A tryptophan flanked by aromatic and aliphatic side chains marks this mostly helical site on a TetR family transcriptional regulator C-terminal domain-containing protein from Bacteroidota.

Target sequence: MNQFKELLERSEQPIELIKNFFLGIADEGEKSHKKGCIVANTIVEMTFVDEDLEKEAAQILKDTEALYTNTIISEQRKGNLQSAISADVLGKHLITLWCGINSSRRIYPDRNILHQQIELQLQILQ

Starting 90-residue minibinder: SSESLAEVIRALLKLLMFAFFADGDAINEIVDDAQRALKRYLRDEERAAKLQEALDGMRSDNPDERRRAMNRLYELLRDMLAEARERRRR

Here is the predicted structure of the unmutated complex.
Amino acid sequence: MNQFKELLERSEQPIELIKNFFLGIADEGEKSHKKGCIVANTIVEMTFVDEDLEKEAAQILKDTEALYTNTIISEQRKGNLQSAISADVLGKHLITLWCGINSSRRIYPDRNILHQQIELQLQILQ
Amino acid sequence: SSESLAEVIRALLKLLMFAFFADGDAINEIVDDAQRALKRYLRDEERAAKLQEALDGMRSDNPDERRRAMNRLYELLRDMLAEARERRRR
């Protein structure tokens, strides 16, 4: 069972839990920032090299997207999320943000810079 | 076999992606999944021993030890991916 899925399902405020996951990236050390995200890196490195490993890495991101999308659907139904943007689009946006932040943390390994950028990008989850 | 290598790689990718968000109890379940996959991986006894040692470190109550274990797993996984890349070129 995916422990991330269970954390989201049990949370009284799952949108805040998601936001805290992203904000936590800023708090990691400089060595971790330089490494980025190994899942995203594996997709790039295995393209045209090992289709099975590329698909495994891509599936992890797709599964995470589905968790975000399903959480957003539930919170929109409850009236806890005011955005008019569809849950499908918001879920994909969060994956785009994940990949983008994990690339930019390699360039700007500074907690305050990353925290401000992540907060800005998370405003879409009003 | 190649299936068991892919299963270990998949478990390590999940661990490294989600360990950042997990607390101690959630980490133990993710580590359990990786250790089950590792039991079927008999290709390289030295690597399997290093993976097991690092997975044990992920269970530590000490955040510095967990961080060091994560770095070891990252490096071991990078080696495994590089090996897979070399085999496909043959």

All structures and binding outcomes here are computed predictions, not measurements. The binder's first helix lies against target Trp98, its second meets target Gln3, and its fourth runs from target Lys35 to Asp50. Mutations are always in the binder, and each variant is built from, and compared with, the best design so far.

Is complex formation favoured or disfavoured by alanine 6 to threonine, phenylalanine 21 to tyrosine, tyrosine 74 to histidine and glutamate 75 to aspartate?

Result: Favoured in the prediction, and all are kept. Binder Tyr21 trades contact with target Trp98 for Phe4 and a hydrogen bond to Tyr68, which its hydroxyl makes possible. Binder Thr6 reaches target Leu53, binder Asp75 forms a salt bridge with target Lys35, and position 74 keeps its partners. Individual contributions cannot be separated.

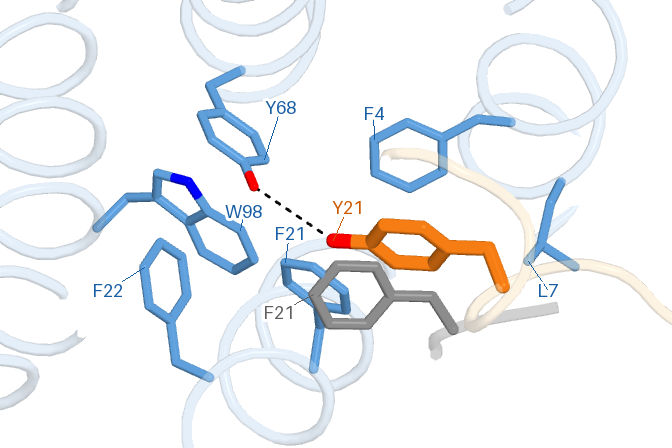
Phenylalanine 21 (gray) to tyrosine (orange), with target Phe4, Phe21, Tyr68 and Trp98 in blue. The close-ups each come from a single predicted structure, whose polar contacts are dashed; the text goes by what most predictions agree on, which may be fewer bonds.

Is the variant with methionine 17 to histidine and alanine 84 to valine predicted to bind more strongly?

Result: Yes, it appears to, and both carry forward. Binder His17 loses target Leu61 but retains Val39, Ile60 and Trp98 and hydrogen bonds to Thr64, so a polar ring seems to suit this largely nonpolar patch. The larger binder Val84 settles against target Asp50 and Leu53.

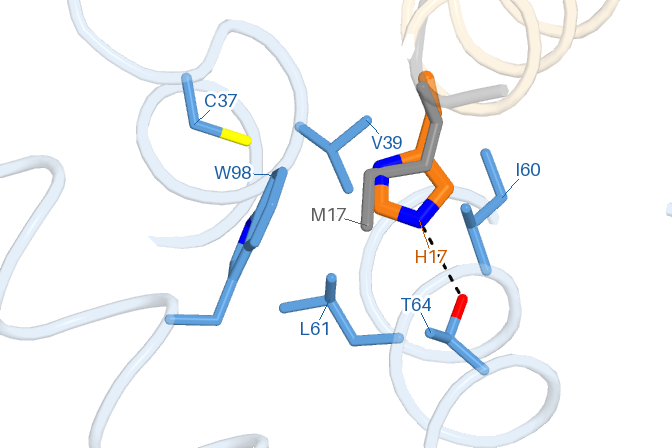
Methionine 17 to histidine, with target Val39, Ile60, Thr64 and Trp98.

Do glutamate 29 to isoleucine, isoleucine 30 to leucine, arginine 78 to valine and leucine 81 to alanine strengthen binding?

Result: No, predicted binding gets much weaker, and the variant is dropped. Shortening binder positions 78 and 81 removes a salt bridge to target Glu45 and packing against Met46, plausibly loosening the fourth helix. Position 29 also loses its hydrogen bond to target Gln3.

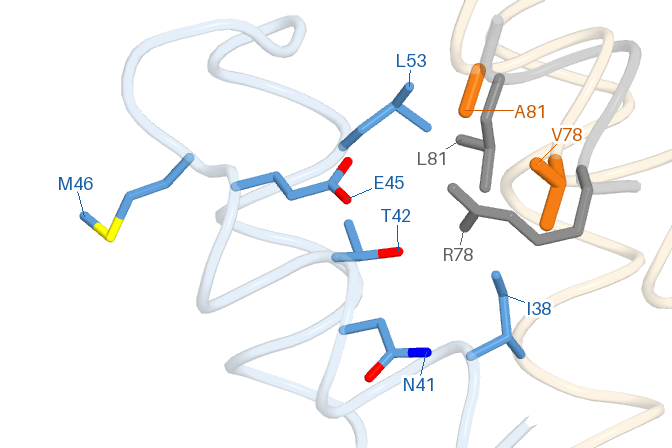
Leucine 81 to alanine and arginine 78 to valine, with target Ile38, Glu45 and Met46.

Are arginine 10 to alanine and glutamate 29 to leucine favourable or unfavourable for binding?

Result: Neither; the pair looks neutral in the model and is not kept. A salt bridge to target Glu56 and the hydrogen bond to Gln3 disappear, suggesting that neither contributes much.

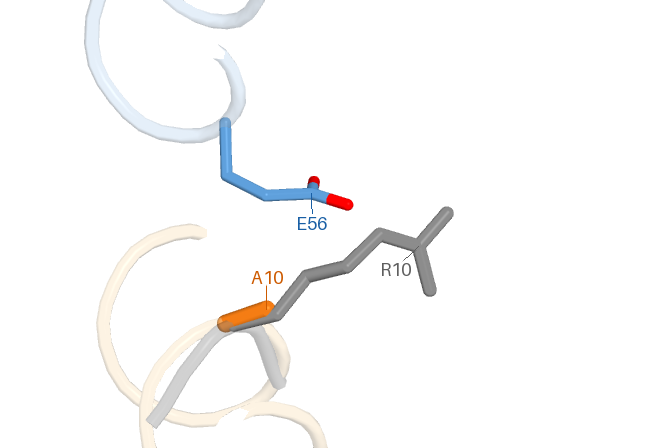
Arginine 10 to alanine, with target Glu56.

Which label fits phenylalanine 20 to leucine, tyrosine 21 to arginine, isoleucine 30 to threonine and arginine 85 to tyrosine: beneficial, detrimental or neutral?

Result: Detrimental, by a large predicted margin, so none stays. Binder position 20 leaves target Phe21, Ile25 and Trp98, while position 85 loses target Glu45 and Met46. Binder Arg21 gives up the bond to target Tyr68 and brings charge among nonpolar rings, which may be costly.

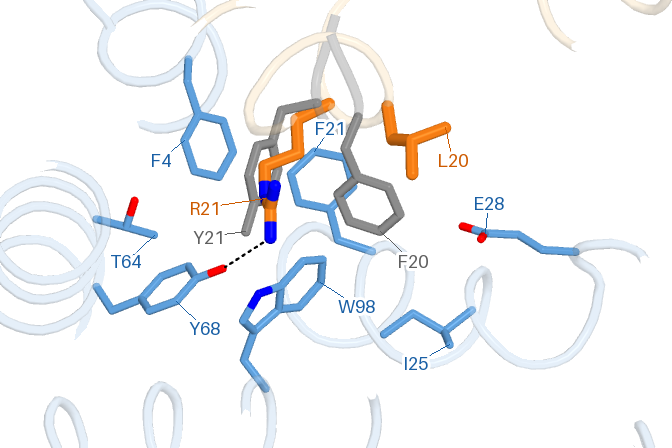
Tyrosine 21 to arginine and phenylalanine 20 to leucine, with target Phe21, Tyr68 and Trp98.

How do leucine 13 to tyrosine and phenylalanine 20 to valine affect binding?

Result: Unfavourably: predicted binding suffers greatly, and both are discarded. Binder Tyr13 hydrogen bonds to target Thr42 and reaches Ala57 and Ile60, but leaves Ile38. Binder Arg78 loses target Ile38 and Glu45, perhaps displaced by the bulky ring. The small binder Val20 only grazes target Phe21.

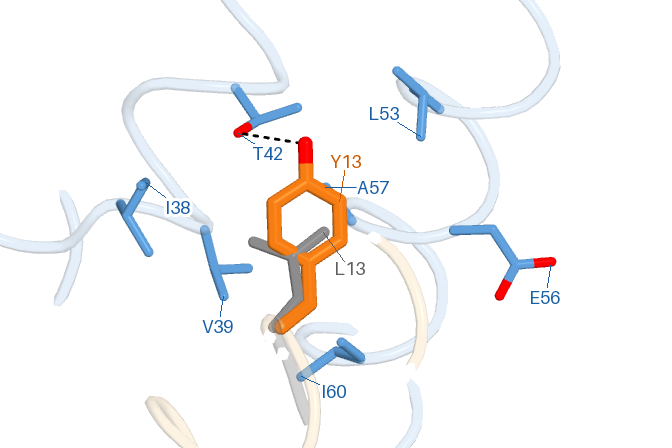
Leucine 13 to tyrosine, with target Ile38, Val39, Thr42 and Ile60.

Is complex formation favoured or disfavoured by isoleucine 9 to lysine, leucine 13 to glutamate, alanine 26 to glycine and glutamate 29 to aspartate?

Result: Strongly disfavoured in the prediction, and nothing is kept. The binder cannot be placed reliably, so its new contacts are unknown. Positions 9 and 13 previously covered target Leu53, Ile38 and Val39, where charged groups would probably shed water without compensation.

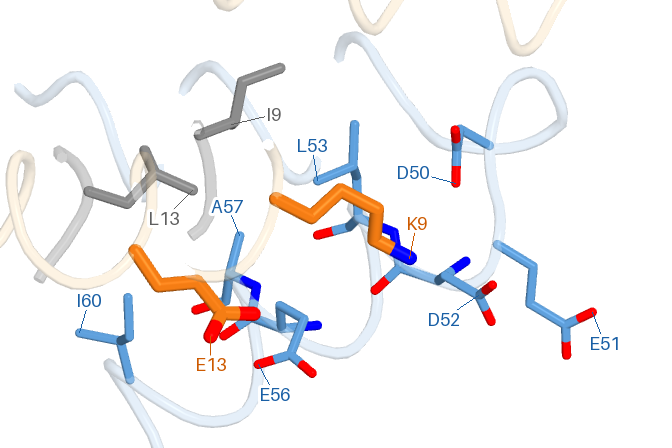
Leucine 13 to glutamate and isoleucine 9 to lysine, overlaid on the earlier pose, with target Leu53, Glu56 and Ile60.

Is the variant with lysine 14 to asparagine and histidine 17 to aspartate predicted to bind more strongly?

Result: No, it appears to bind far more weakly and is set aside. Binder position 14 still touches target Ile60, but binder Asp17 loses target Trp98 and the bond to Thr64. A short carboxylate likely fits these nonpolar surroundings poorly.

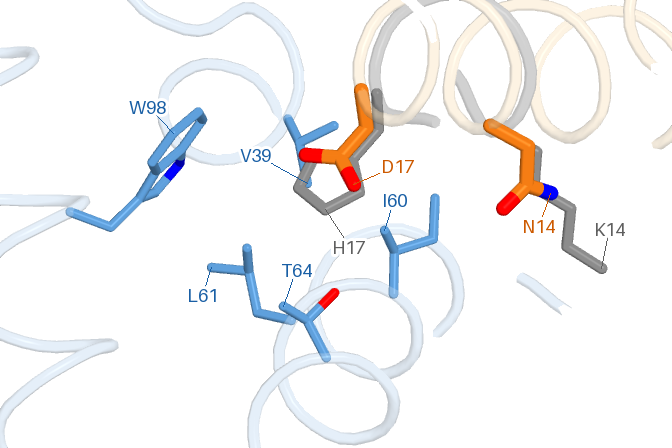
Histidine 17 to aspartate and lysine 14 to asparagine, with target Ile60, Thr64 and Trp98.

Do phenylalanine 20 to methionine and alanine 26 to serine strengthen binding?

Result: No, predicted binding stays about the same, and neither is adopted. Binder Met20 keeps target Trp98 while losing Phe21 and Ile25, and binder Ser26 still meets target Gln3. A ring at position 20 appears dispensable.

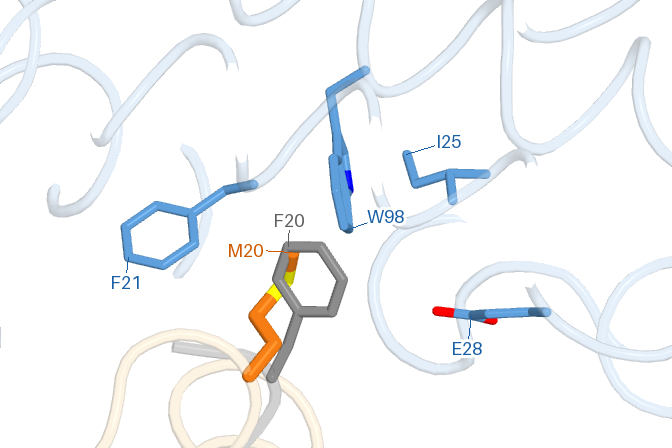
Phenylalanine 20 to methionine, with target Phe21, Ile25 and Trp98.

Are lysine 14 to isoleucine, phenylalanine 18 to valine and alanine 22 to leucine favourable or unfavourable for binding?

Result: Favourable, as modelled, and all carry forward. Binder Leu22 reaches from a loop to target Gln3 and Leu7, and binder Ile14 gives target Ile60 a fully nonpolar neighbour. These gains may outweigh the packing that position 18 surrenders on target Phe4 and Ile60.

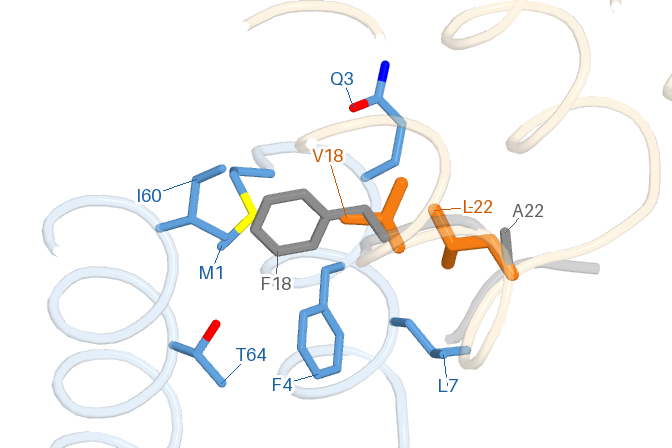
Phenylalanine 18 to valine and alanine 22 to leucine, with target Met1, Gln3, Phe4 and Leu7.

Is isoleucine 30 to valine beneficial, detrimental or neutral?

Result: Beneficial in the prediction, and it is kept. Both side chains rest on target Gln3, so local contacts do not explain the gain. Elsewhere, binder Asn71 gains a hydrogen bond to target Lys35.

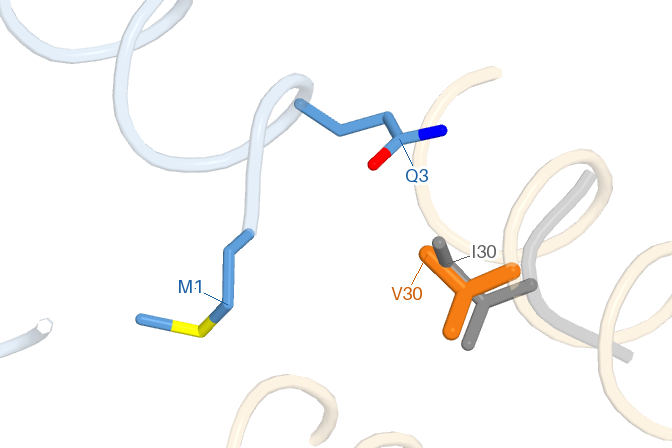
Isoleucine 30 to valine, with target Met1 and Gln3.

What is the effect of aspartate 25 to arginine, alanine 26 to leucine, proline 63 to alanine and arginine 88 to alanine?

Result: Favourable: predicted binding improves, and all are retained. The charge reversal pairs binder Arg25 with target Glu6, despite target Arg10 nearby, and binder Leu26 extends to target Leu7. Together they may offset the salt bridge lost between position 88 and target Asp50. Position 63 makes no lasting contact either way.

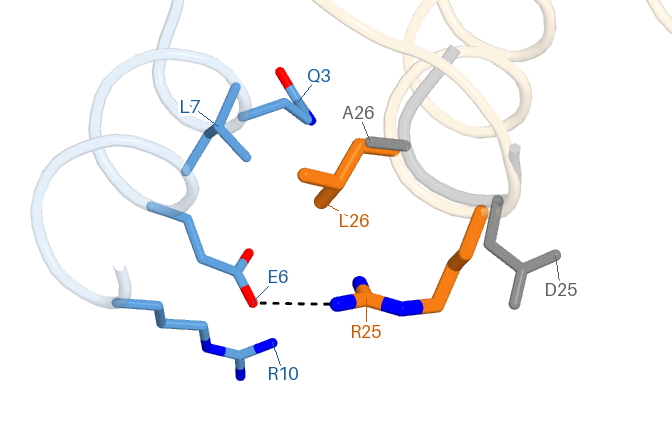
Alanine 26 to leucine and aspartate 25 to arginine, with target Gln3, Glu6, Leu7 and Arg10.

Is complex formation favoured or disfavoured by threonine 6 to leucine, valine 30 to glutamine, leucine 81 to phenylalanine and alanine 88 to leucine?

Result: Heavily disfavoured in the model, so the variant is dropped. Binder positions 6 and 81 keep their partners and position 88 gains packing on target Val49, but position 30 loosens from target Gln3 and binder Arg25 loses target Glu6. Crowding is possible, though the contacts hardly explain so large a fall.

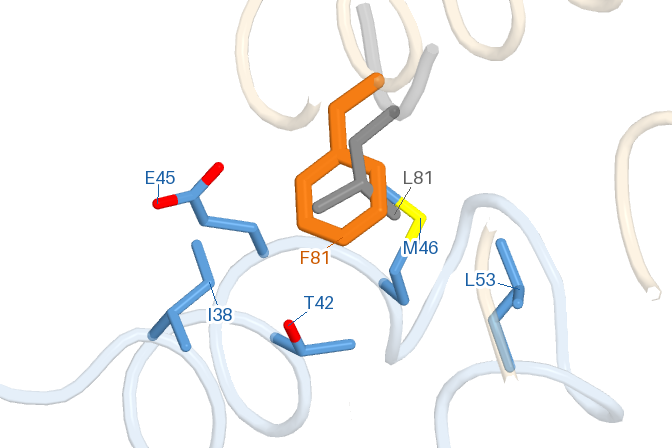
Leucine 81 to phenylalanine, with target Thr42 and Met46.

Is the variant with arginine 10 to glutamine, phenylalanine 20 to tyrosine, arginine 25 to serine and arginine 85 to tyrosine predicted to bind more strongly?

Result: No, it appears to bind more weakly and is not kept. Salt bridges to target Glu56, Glu6 and Glu45 vanish, although the first seemed expendable earlier. Binder Tyr20 keeps target Trp98 but trades its other packing for a hydrogen bond to the backbone of target Gly36, apparently too little compensation.

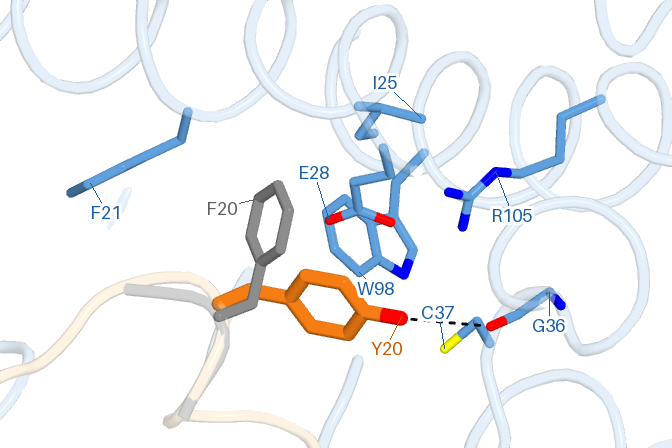
Phenylalanine 20 to tyrosine, with target Phe21, Ile25, Gly36 and Trp98.

Do histidine 17 to lysine, alanine 19 to glycine, phenylalanine 20 to proline and tyrosine 21 to phenylalanine strengthen binding?

Result: No, predicted binding is about level, and the best design so far stands. Binder Lys17 preserves packing on target Val39, Ile60 and Trp98, presumably through its long hydrocarbon stem. The bonds to target Thr64 and Tyr68 go, as do position 20's contacts. None seems essential, although new packing by binder Leu13 and Val18 may compensate.

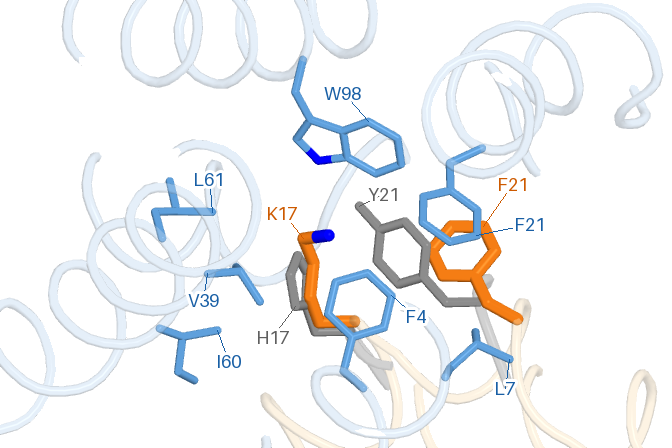
Histidine 17 to lysine and tyrosine 21 to phenylalanine, with target Phe4, Phe21, Ile60 and Trp98.

Are aspartate 75 to methionine and leucine 77 to phenylalanine favourable or unfavourable for binding?

Result: Very unfavourable in the prediction, and both are rejected. No dependable arrangement of the complex emerges. Methionine cannot replace the salt bridge to target Lys35, and a ring at position 77, where leucine only brushed target Ile38, might disturb the binder's own packing.

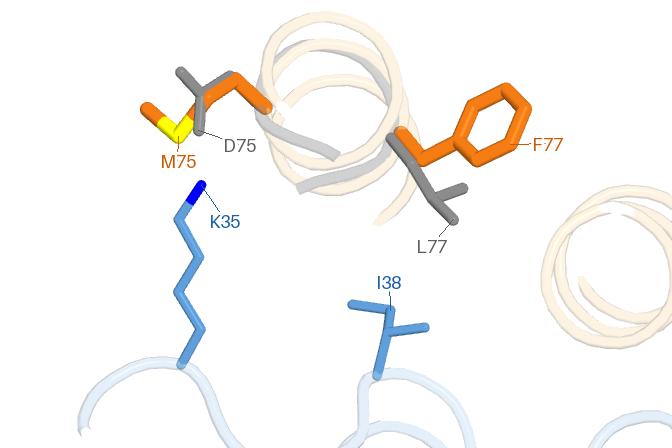
Aspartate 75 to methionine and leucine 77 to phenylalanine, overlaid on the earlier pose, with target Lys35 and Ile38.

Which label fits leucine 5 to glutamate and asparagine 71 to aspartate: beneficial, detrimental or neutral?

Result: Beneficial, as computed, and both are kept. Where asparagine only skimmed target Lys35, binder Asp71 forms a salt bridge alongside binder Asp75. Binder Glu5 makes no steady contact, but an indirect contribution remains possible, since binder Ser1 now reaches target Leu53.

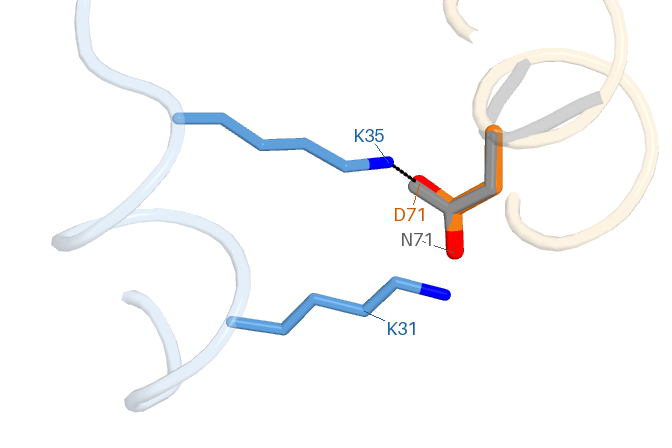
Asparagine 71 to aspartate, with target Lys31 and Lys35.

This last variant is the best overall, predicted to bind far better than the starting design, with a confidently modelled interface.

Final sequence: SSESETEVIRALLILLHVAFYLDGRLINEVVDDAQRALKRYLRDEERAAKLQEALDGMRSDNADERRRAMDRLHDLLRDMLAEVRERARR

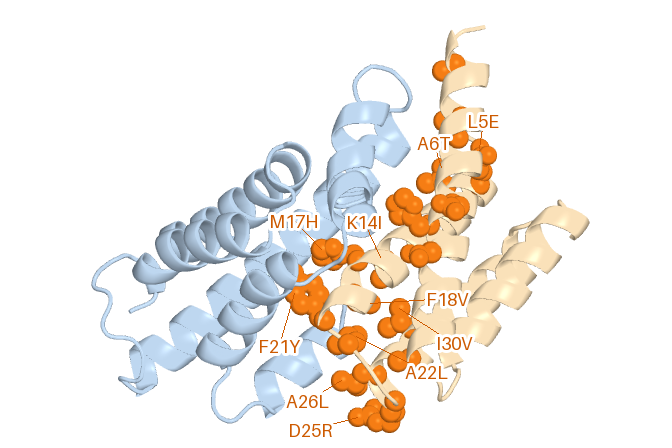
The final complex, with the target pale blue, the binder pale orange and side chains that differ from the start as orange spheres.

The predictions favour a largely nonpolar first helix: binder Ile9 against target Leu53, binder Leu13 against target Ile38, Val39 and Thr42, and binder Ile14 against target Ile60. Position 17 suits a side chain that reaches target Trp98, such as histidine or lysine, and position 21 an aromatic ring beside target Phe4 and Phe21. Position 20 can be more forgiving than its contacts suggest.

Around this core, they favour leucines at binder positions 22 and 26 over target Leu7, valines at binder positions 30 and 84, and leucine at 81. Charges do best when complementary: aspartates at 71 and 75 for target Lys35, and arginines at 25 and 78 for target Glu6 and Glu45.

They disfavour variants with charge at 9, 13 or 21, aspartate at 17, bulky rings at 13, 77 or 81, or shortened side chains at 78 and 81. Apart from valine at 30, these preferences are inferred from mutations made in groups.